User: How does a binder grip a surface where charged side chains, greasy patches and exposed backbone lie side by side? My target is a DUF2218 domain-containing protein from Actinomycetes, and my binder is a nanobody.

Target sequence: MTTAEGLVTTGRADRYLDQFAKHLAHQPGGIQARSDPDGSLLVDFGGATCRLRATADSLILYAEAAAPEELGGLQRRLTERLEQLGRRDGLAVRWSPDFIAAAPSEAGDHRGHGHHR

Starting nanobody: EVQLVESGGGLVQPGGSLTLSCAASGSTSSIWLMAWYRQAPGKKRELVAGILEVGPTWYMDSVKGRFTISRDNAKNSVYLQMNSLRAEDTAVYYCTAVLIFARSKEDAEYWGQGTLVTVSS

Expert: The site consists of strands and neighbouring loops, and a binder has to cover its nonpolar parts while compensating any polar groups it takes out of water. All structures and outcomes here come from computation, with nothing measured at the bench. Residues are numbered sequentially along each chain, without an antibody scheme. Each design is compared with the parent sequence, meaning the best one so far.

User: What does p.Glu109Asp do in CDR3, where the glutamate only grazes target Thr55 and Ala56?

Expert: It is expected to make little difference. The shorter aspartate keeps the charge and brushes only Thr55. The parent sequence stays.

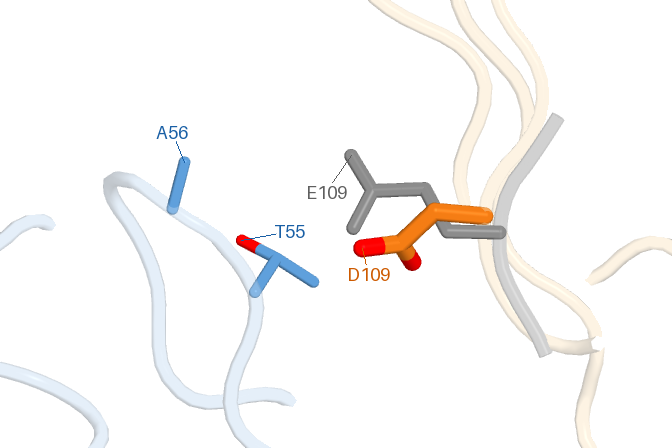
The p.Glu109Asp swap, with the old side chain gray, the new one orange, and target Thr55 and Ala56 blue. Dashes in these pictures mark polar contacts in a single prediction; the text counts only contacts that most of the models share.

User: Pro56 in CDR2 rests against target Ser96. What about p.Pro56Asn?

Expert: The two designs are about level in silico, so proline remains. Asparagine still rests on Ser96. Elsewhere, binder Trp32 gains a hydrogen bond to target Glu5, while binder Val98 loses its packing against target Arg53.

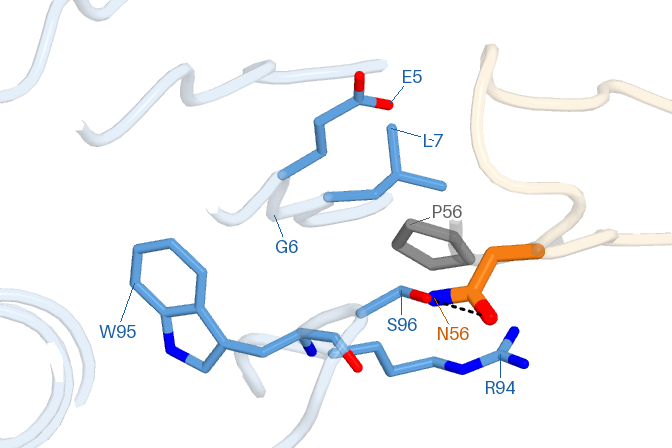
The p.Pro56Asn swap beside target Arg94, Trp95 and Ser96.

User: Leu52, also in CDR2, lies against target Glu5. How does p.Leu52Pro fare?

Expert: It is expected to hurt and is dropped. The variant cannot be placed reliably on the target, so there are no new contacts to interpret. Losing leucine's nonpolar reach may be the cost, and proline could also distort the backbone.

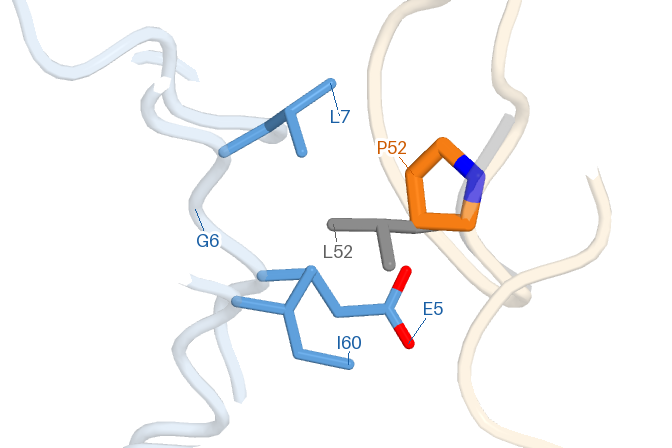
The p.Leu52Pro variant laid onto the parent's pose, with target Glu5, Gly6, Leu7 and Ile60.

User: Lys105 in CDR3 forms a salt bridge with target Asp14. What happens with p.Lys105Arg?

Expert: Predicted performance hardly moves, and lysine stays. Arginine makes the same bridge, so either positive side chain seems to serve. An added hydrogen bond from binder Glu109 to the backbone of target Ala56 brings no evident benefit.

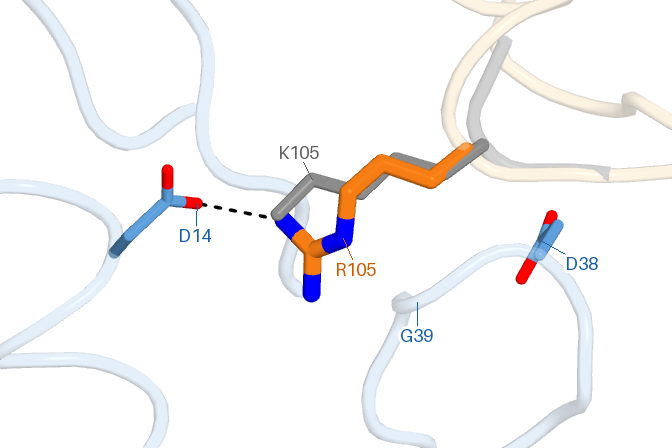
The p.Lys105Arg swap with target Asp14, Asp38 and Gly39.

User: Back at binder Leu52 and its contact with target Glu5, what does p.Leu52Asn give?

Expert: This design underperforms in silico, so leucine is retained. Its placement is too uncertain for contacts to explain why. Asparagine is close to leucine in size but polar, which suggests that nonpolar character matters here.

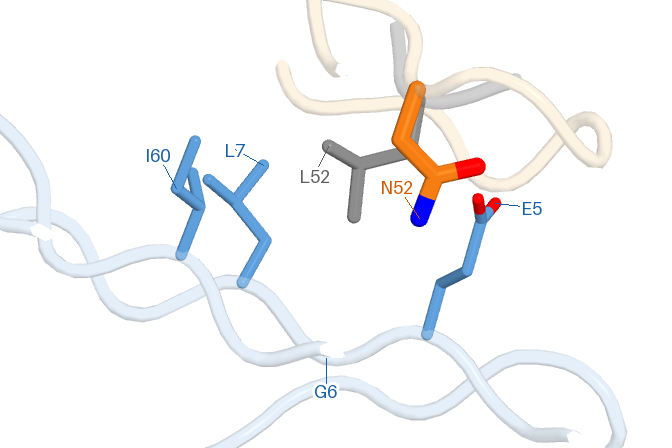
The p.Leu52Asn variant laid onto the parent's pose, near target Glu5, Gly6, Leu7 and Ile60.

User: Ala102 in CDR3 has a backbone hydrogen bond with target Asp38. And p.Ala102Met?

Expert: That swap is expected to hurt and is set aside. No dependable binding arrangement emerges from the prediction. A long side chain may fit poorly beside the target's Asp38 loop, though no contacts confirm this.

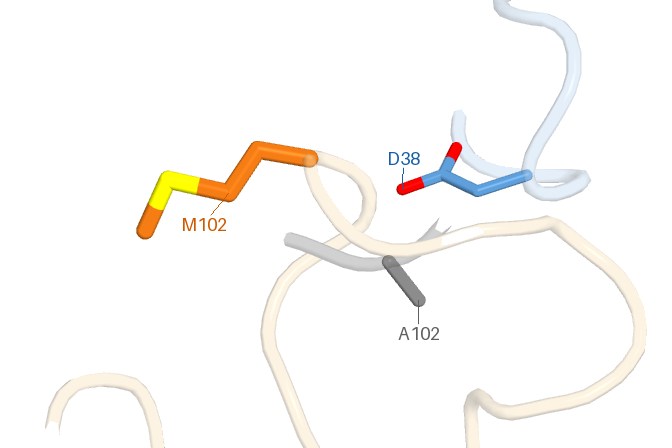
The p.Ala102Met variant superimposed on the parent's pose, with target Asp38.

User: Gly55 in CDR2 hardly reaches target Glu5. What comes of p.Gly55Gln?

Expert: It is a near tie in silico, and glycine remains. Glutamine only skims target Ser96, and binder Val98 loses its contact with target Arg53. The added side chain appears to find little to hold.

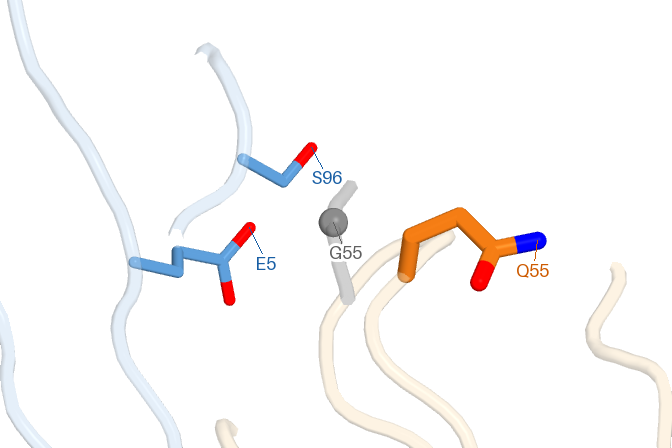
The p.Gly55Gln swap with target Glu5 and Ser96.

User: Trp32 in CDR1 sits against target Ile60, Leu61 and Tyr62. How does p.Trp32Ile compare?

Expert: It outperforms the parent sequence by a wide margin in silico and takes its place. Isoleucine packs against target Glu5, Ile60 and Tyr62. CDR3 responds too: binder Ile100 gains packing against target Arg51, and binder Lys105 makes a backbone-to-backbone hydrogen bond with target Asp38, although binder Val98 loses its contact with target Arg53. A compact, branched side chain probably fits these strands better than the broad indole ring, letting the neighbouring loop settle.

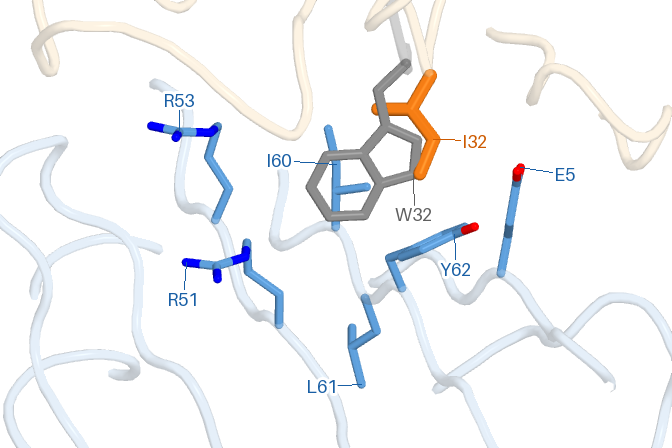
The p.Trp32Ile swap among target Glu5, Ile60, Leu61 and Tyr62.

User: With Ile32 in place, binder Glu109 leans on target Thr55. What does p.Glu109Asp do in this setting?

Expert: It is again expected to be neutral and is not kept. Aspartate makes only glancing contact with Thr55, so the longer side chain's packing seems to be worth little.

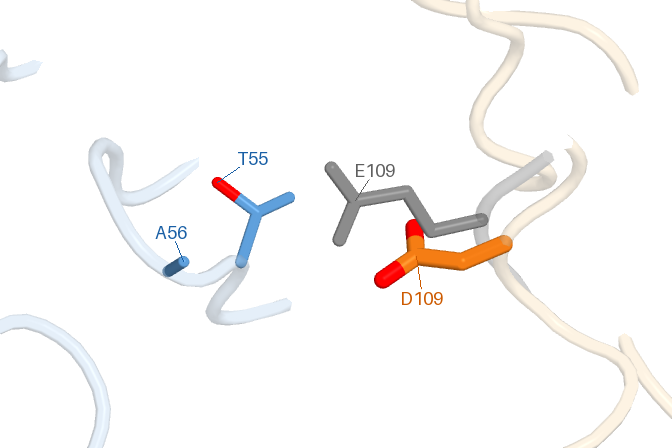
The p.Glu109Asp swap next to target Thr55 and Ala56.

User: Val54 in CDR2 contacts target Glu5. What about p.Val54Leu?

Expert: The design roughly matches the parent sequence in silico, so valine stays. Leucine spreads over target Ala4, Glu5 and Ser96 and has a backbone hydrogen bond with Glu5. The contacts do not explain why this wider footprint brings no gain.

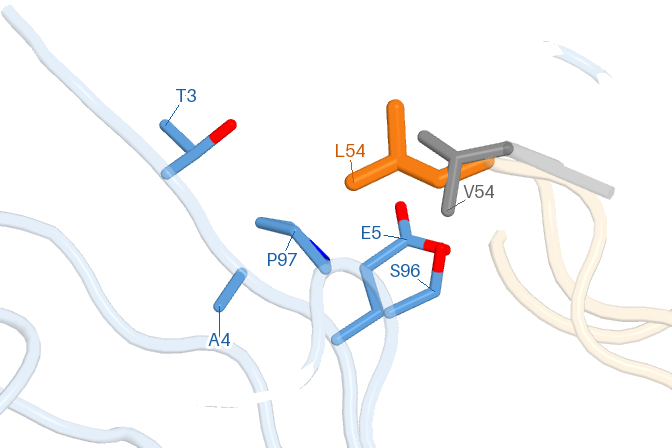
The p.Val54Leu swap with target Ala4, Glu5 and Ser96.

User: Binder Glu53, in CDR2, has a backbone hydrogen bond with target Glu5, and their negative charges lie close. What follows from p.Glu53Arg?

Expert: The swap is expected to help, and it joins Ile32 in the parent sequence. Arginine keeps the backbone bond, packs against Glu5 and forms a salt bridge with it, while binder Val54 gives up its own packing there. Replacing repulsion with attraction is the likely source of the gain.

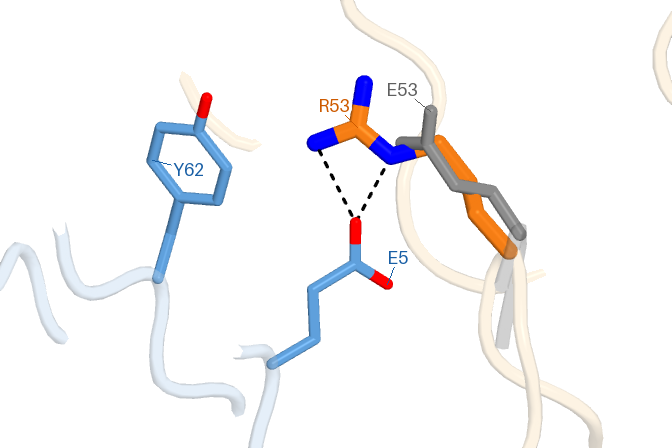
The binder's p.Glu53Arg swap with target Glu5 and Tyr62.

User: Binder Gly55 now just brushes target Ser96. How does p.Gly55Asp do?

Expert: No appreciable change is predicted, and glycine is kept. Aspartate hydrogen-bonds to Ser96 and binder Pro56 reaches target Leu7, but binder Val54 loses its backbone bond to Ser96. The gains and the loss may cancel.

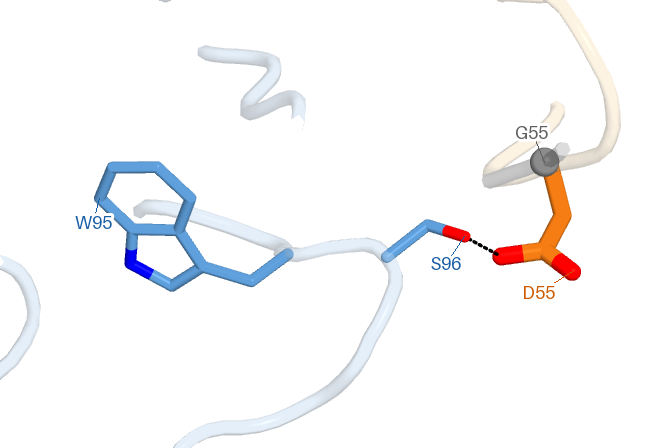
The p.Gly55Asp swap beside target Trp95 and Ser96.

User: Binder Leu52 now lies across target Glu5, Gly6 and Leu7. What is the effect of p.Leu52Lys?

Expert: In silico it underperforms, leaving the parent sequence unchanged. Lysine packs against Glu5 and forms a salt bridge with it, but no longer covers Gly6 or Leu7. Binder Trp58 picks up the Leu7 contact. Meanwhile, binder Arg53 loses its backbone bond and packing with Glu5, and binder Val54 loses its backbone bond to target Ser96. Taken with proline and asparagine, this suggests that leucine's nonpolar shape seats CDR2 in a way another charge pair cannot replace.

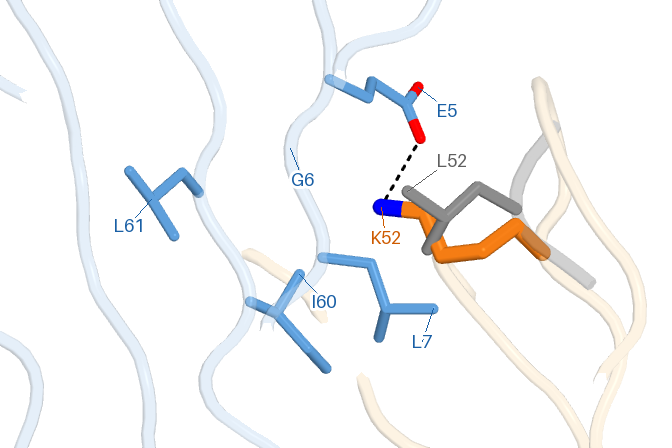
The p.Leu52Lys swap with target Glu5, Gly6, Leu7 and Ile60.

User: In this parent sequence, binder Val54 has that backbone bond to target Ser96. What does p.Val54Leu give here?

Expert: It is expected neither to help nor to hurt, so valine stays. Leucine has packing and backbone bonds with both target Glu5 and Ser96. Either aliphatic residue appears adequate.

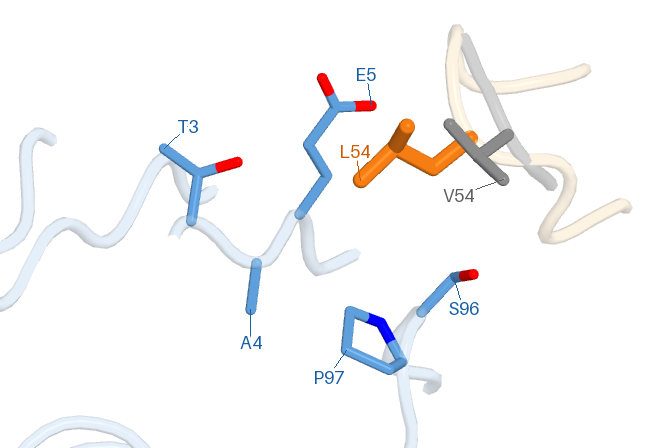
The p.Val54Leu swap near target Glu5, Ser96 and Pro97.

User: Ile100 in CDR3 presses against target Arg51 and Tyr62 and has a backbone hydrogen bond with target Arg53. What about p.Ile100Glu?

Expert: This swap is expected to hurt badly and is discarded. Glutamate keeps the backbone bond and the Tyr62 contact but loses the packing against Arg51, and binder Lys105 loses its backbone bond with target Asp38. Despite the nearby arginines, no salt bridge appears. Arginine also offers nonpolar surface along its stem, so a charge placed here probably sheds water without enough compensation.

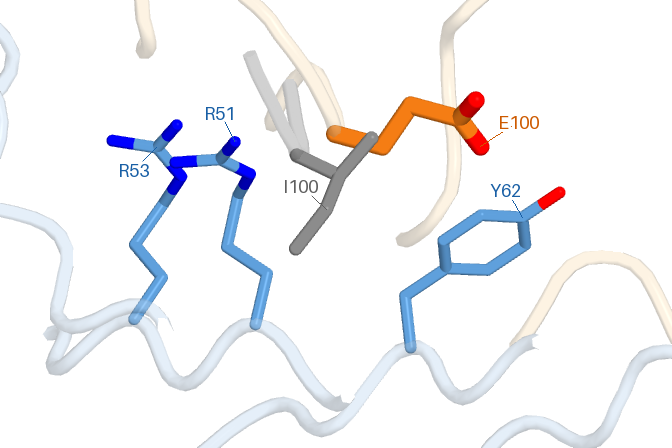
The p.Ile100Glu swap among target Arg51, Arg53 and Tyr62.

User: Binder Pro56 currently rests on target Arg94. How does p.Pro56Leu fare?

Expert: The leucine design outperforms in silico and becomes the parent sequence, carrying Ile32 and Arg53 along. Leu56 lies along target Arg94, Trp95 and Ser96. Binder Leu52 shifts from target Gly6 and Leu7 to Ile60, and binder Val54 gains packing and a backbone bond with target Glu5 as binder Arg53 loses its backbone bond there. Broader nonpolar coverage of the strand is a plausible reason, though the rearranged loop may contribute.

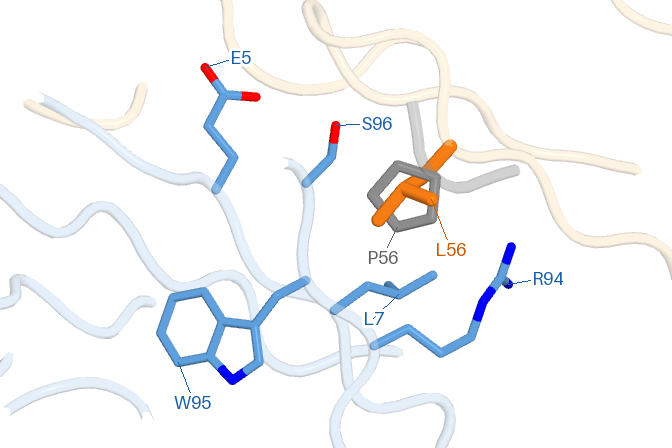
The p.Pro56Leu swap alongside target Arg94, Trp95 and Ser96.

User: Binder Ala102 still has its backbone bond to target Asp38. What happens with p.Ala102Lys?

Expert: Lysine is expected to hurt, so alanine remains. The new residue lies against Asp38 without a salt bridge, and the backbone bond is gone. Since methionine also fares poorly, this position probably needs a small residue to approach the target loop.

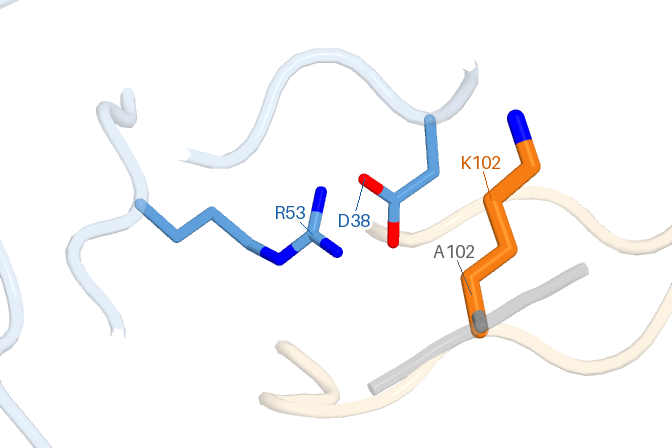
The p.Ala102Lys swap with target Asp38 and Arg53.

User: And p.Leu56His, where the binder's leucine spans target Arg94, Trp95 and Ser96?

Expert: That design underperforms severely in silico, and leucine is kept. Histidine packs against Arg94 and hydrogen-bonds to it but leaves Trp95 and Ser96. Packing also disappears between binder Leu52 and target Ile60, and between binder Arg53 and target Glu5. The polar ring seems to trade a broad fit for a local bond, although the contacts do not fully explain so large a drop, given that asparagine matches proline in the starting design.

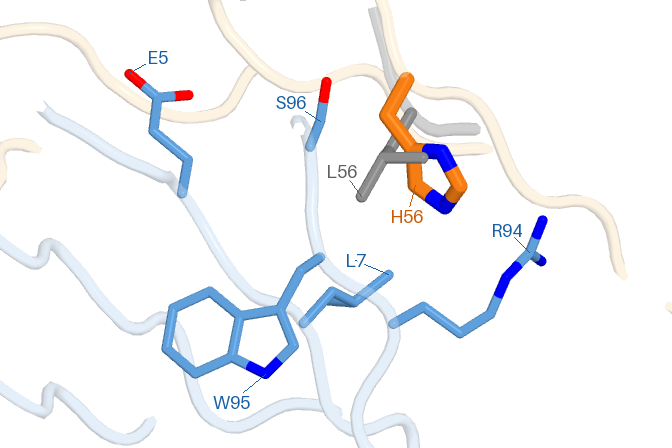
The p.Leu56His swap near target Glu5, Arg94, Trp95 and Ser96.

User: Ser104 in CDR3 lightly touches target Pro37 and Asp38. What does p.Ser104Thr do?

Expert: The predicted result is essentially unchanged, and serine stays. Threonine touches the same residues just as lightly, so its extra methyl group apparently adds little.

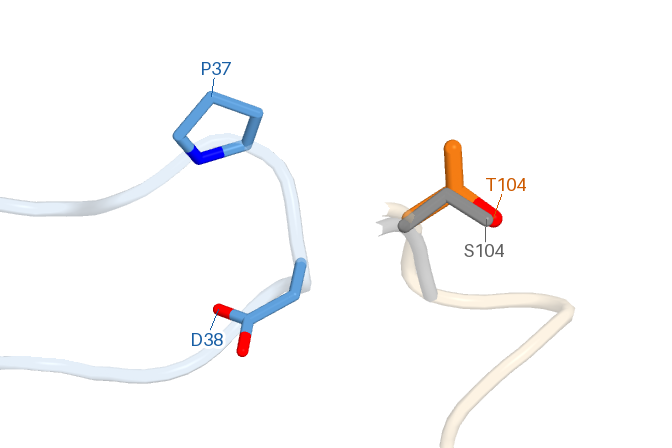
The p.Ser104Thr swap beside target Pro37 and Asp38.

User: Which design ranks highest overall?

Expert: The one combining p.Trp32Ile, p.Glu53Arg and p.Pro56Leu. It far outperforms the starting nanobody in silico, and its interface is predicted with confidence.

Final sequence: EVQLVESGGGLVQPGGSLTLSCAASGSTSSIILMAWYRQAPGKKRELVAGILRVGLTWYMDSVKGRFTISRDNAKNSVYLQMNSLRAEDTAVYYCTAVLIFARSKEDAEYWGQGTLVTVSS

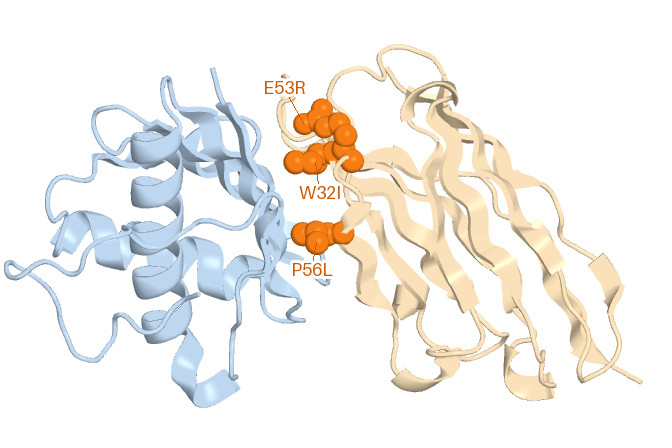
The whole final complex, with the target pale blue, the binder pale orange and the side chains that differ from the start as orange spheres.

User: What does this target want from a binder?

Expert: The predictions favor aliphatic side chains fitted against its strands. Binder Ile32 covers target Glu5, Ile60 and Tyr62; binder Leu52 meets target Glu5 and Ile60; binder Leu56 follows target Arg94 through Ser96; and binder Ile100 rests on target Arg51 and Tyr62. They also favor a positive charge at binder position 53, facing target Glu5, and a small residue at binder position 102 that preserves the backbone bond to target Asp38. Backbone bonds from binder Leu99 and Ile100 to target Arg53, and a hydrogen bond from framework Tyr37 to target Asp57, add to the modelled interface, though no swap isolates their worth.

Binder positions 54, 55, 104, 105 and 109 tolerate the alternatives examined without gaining from them. The binder residues to avoid, by these predictions, are tryptophan at 32, glutamate at 53 or 100, proline or polar residues at 52, histidine at 56 and long side chains at 102. An opposite charge nearby is not enough reason for a swap: charge pairing is favored where it relieves repulsion, and disfavored where it costs nonpolar packing or a backbone hydrogen bond.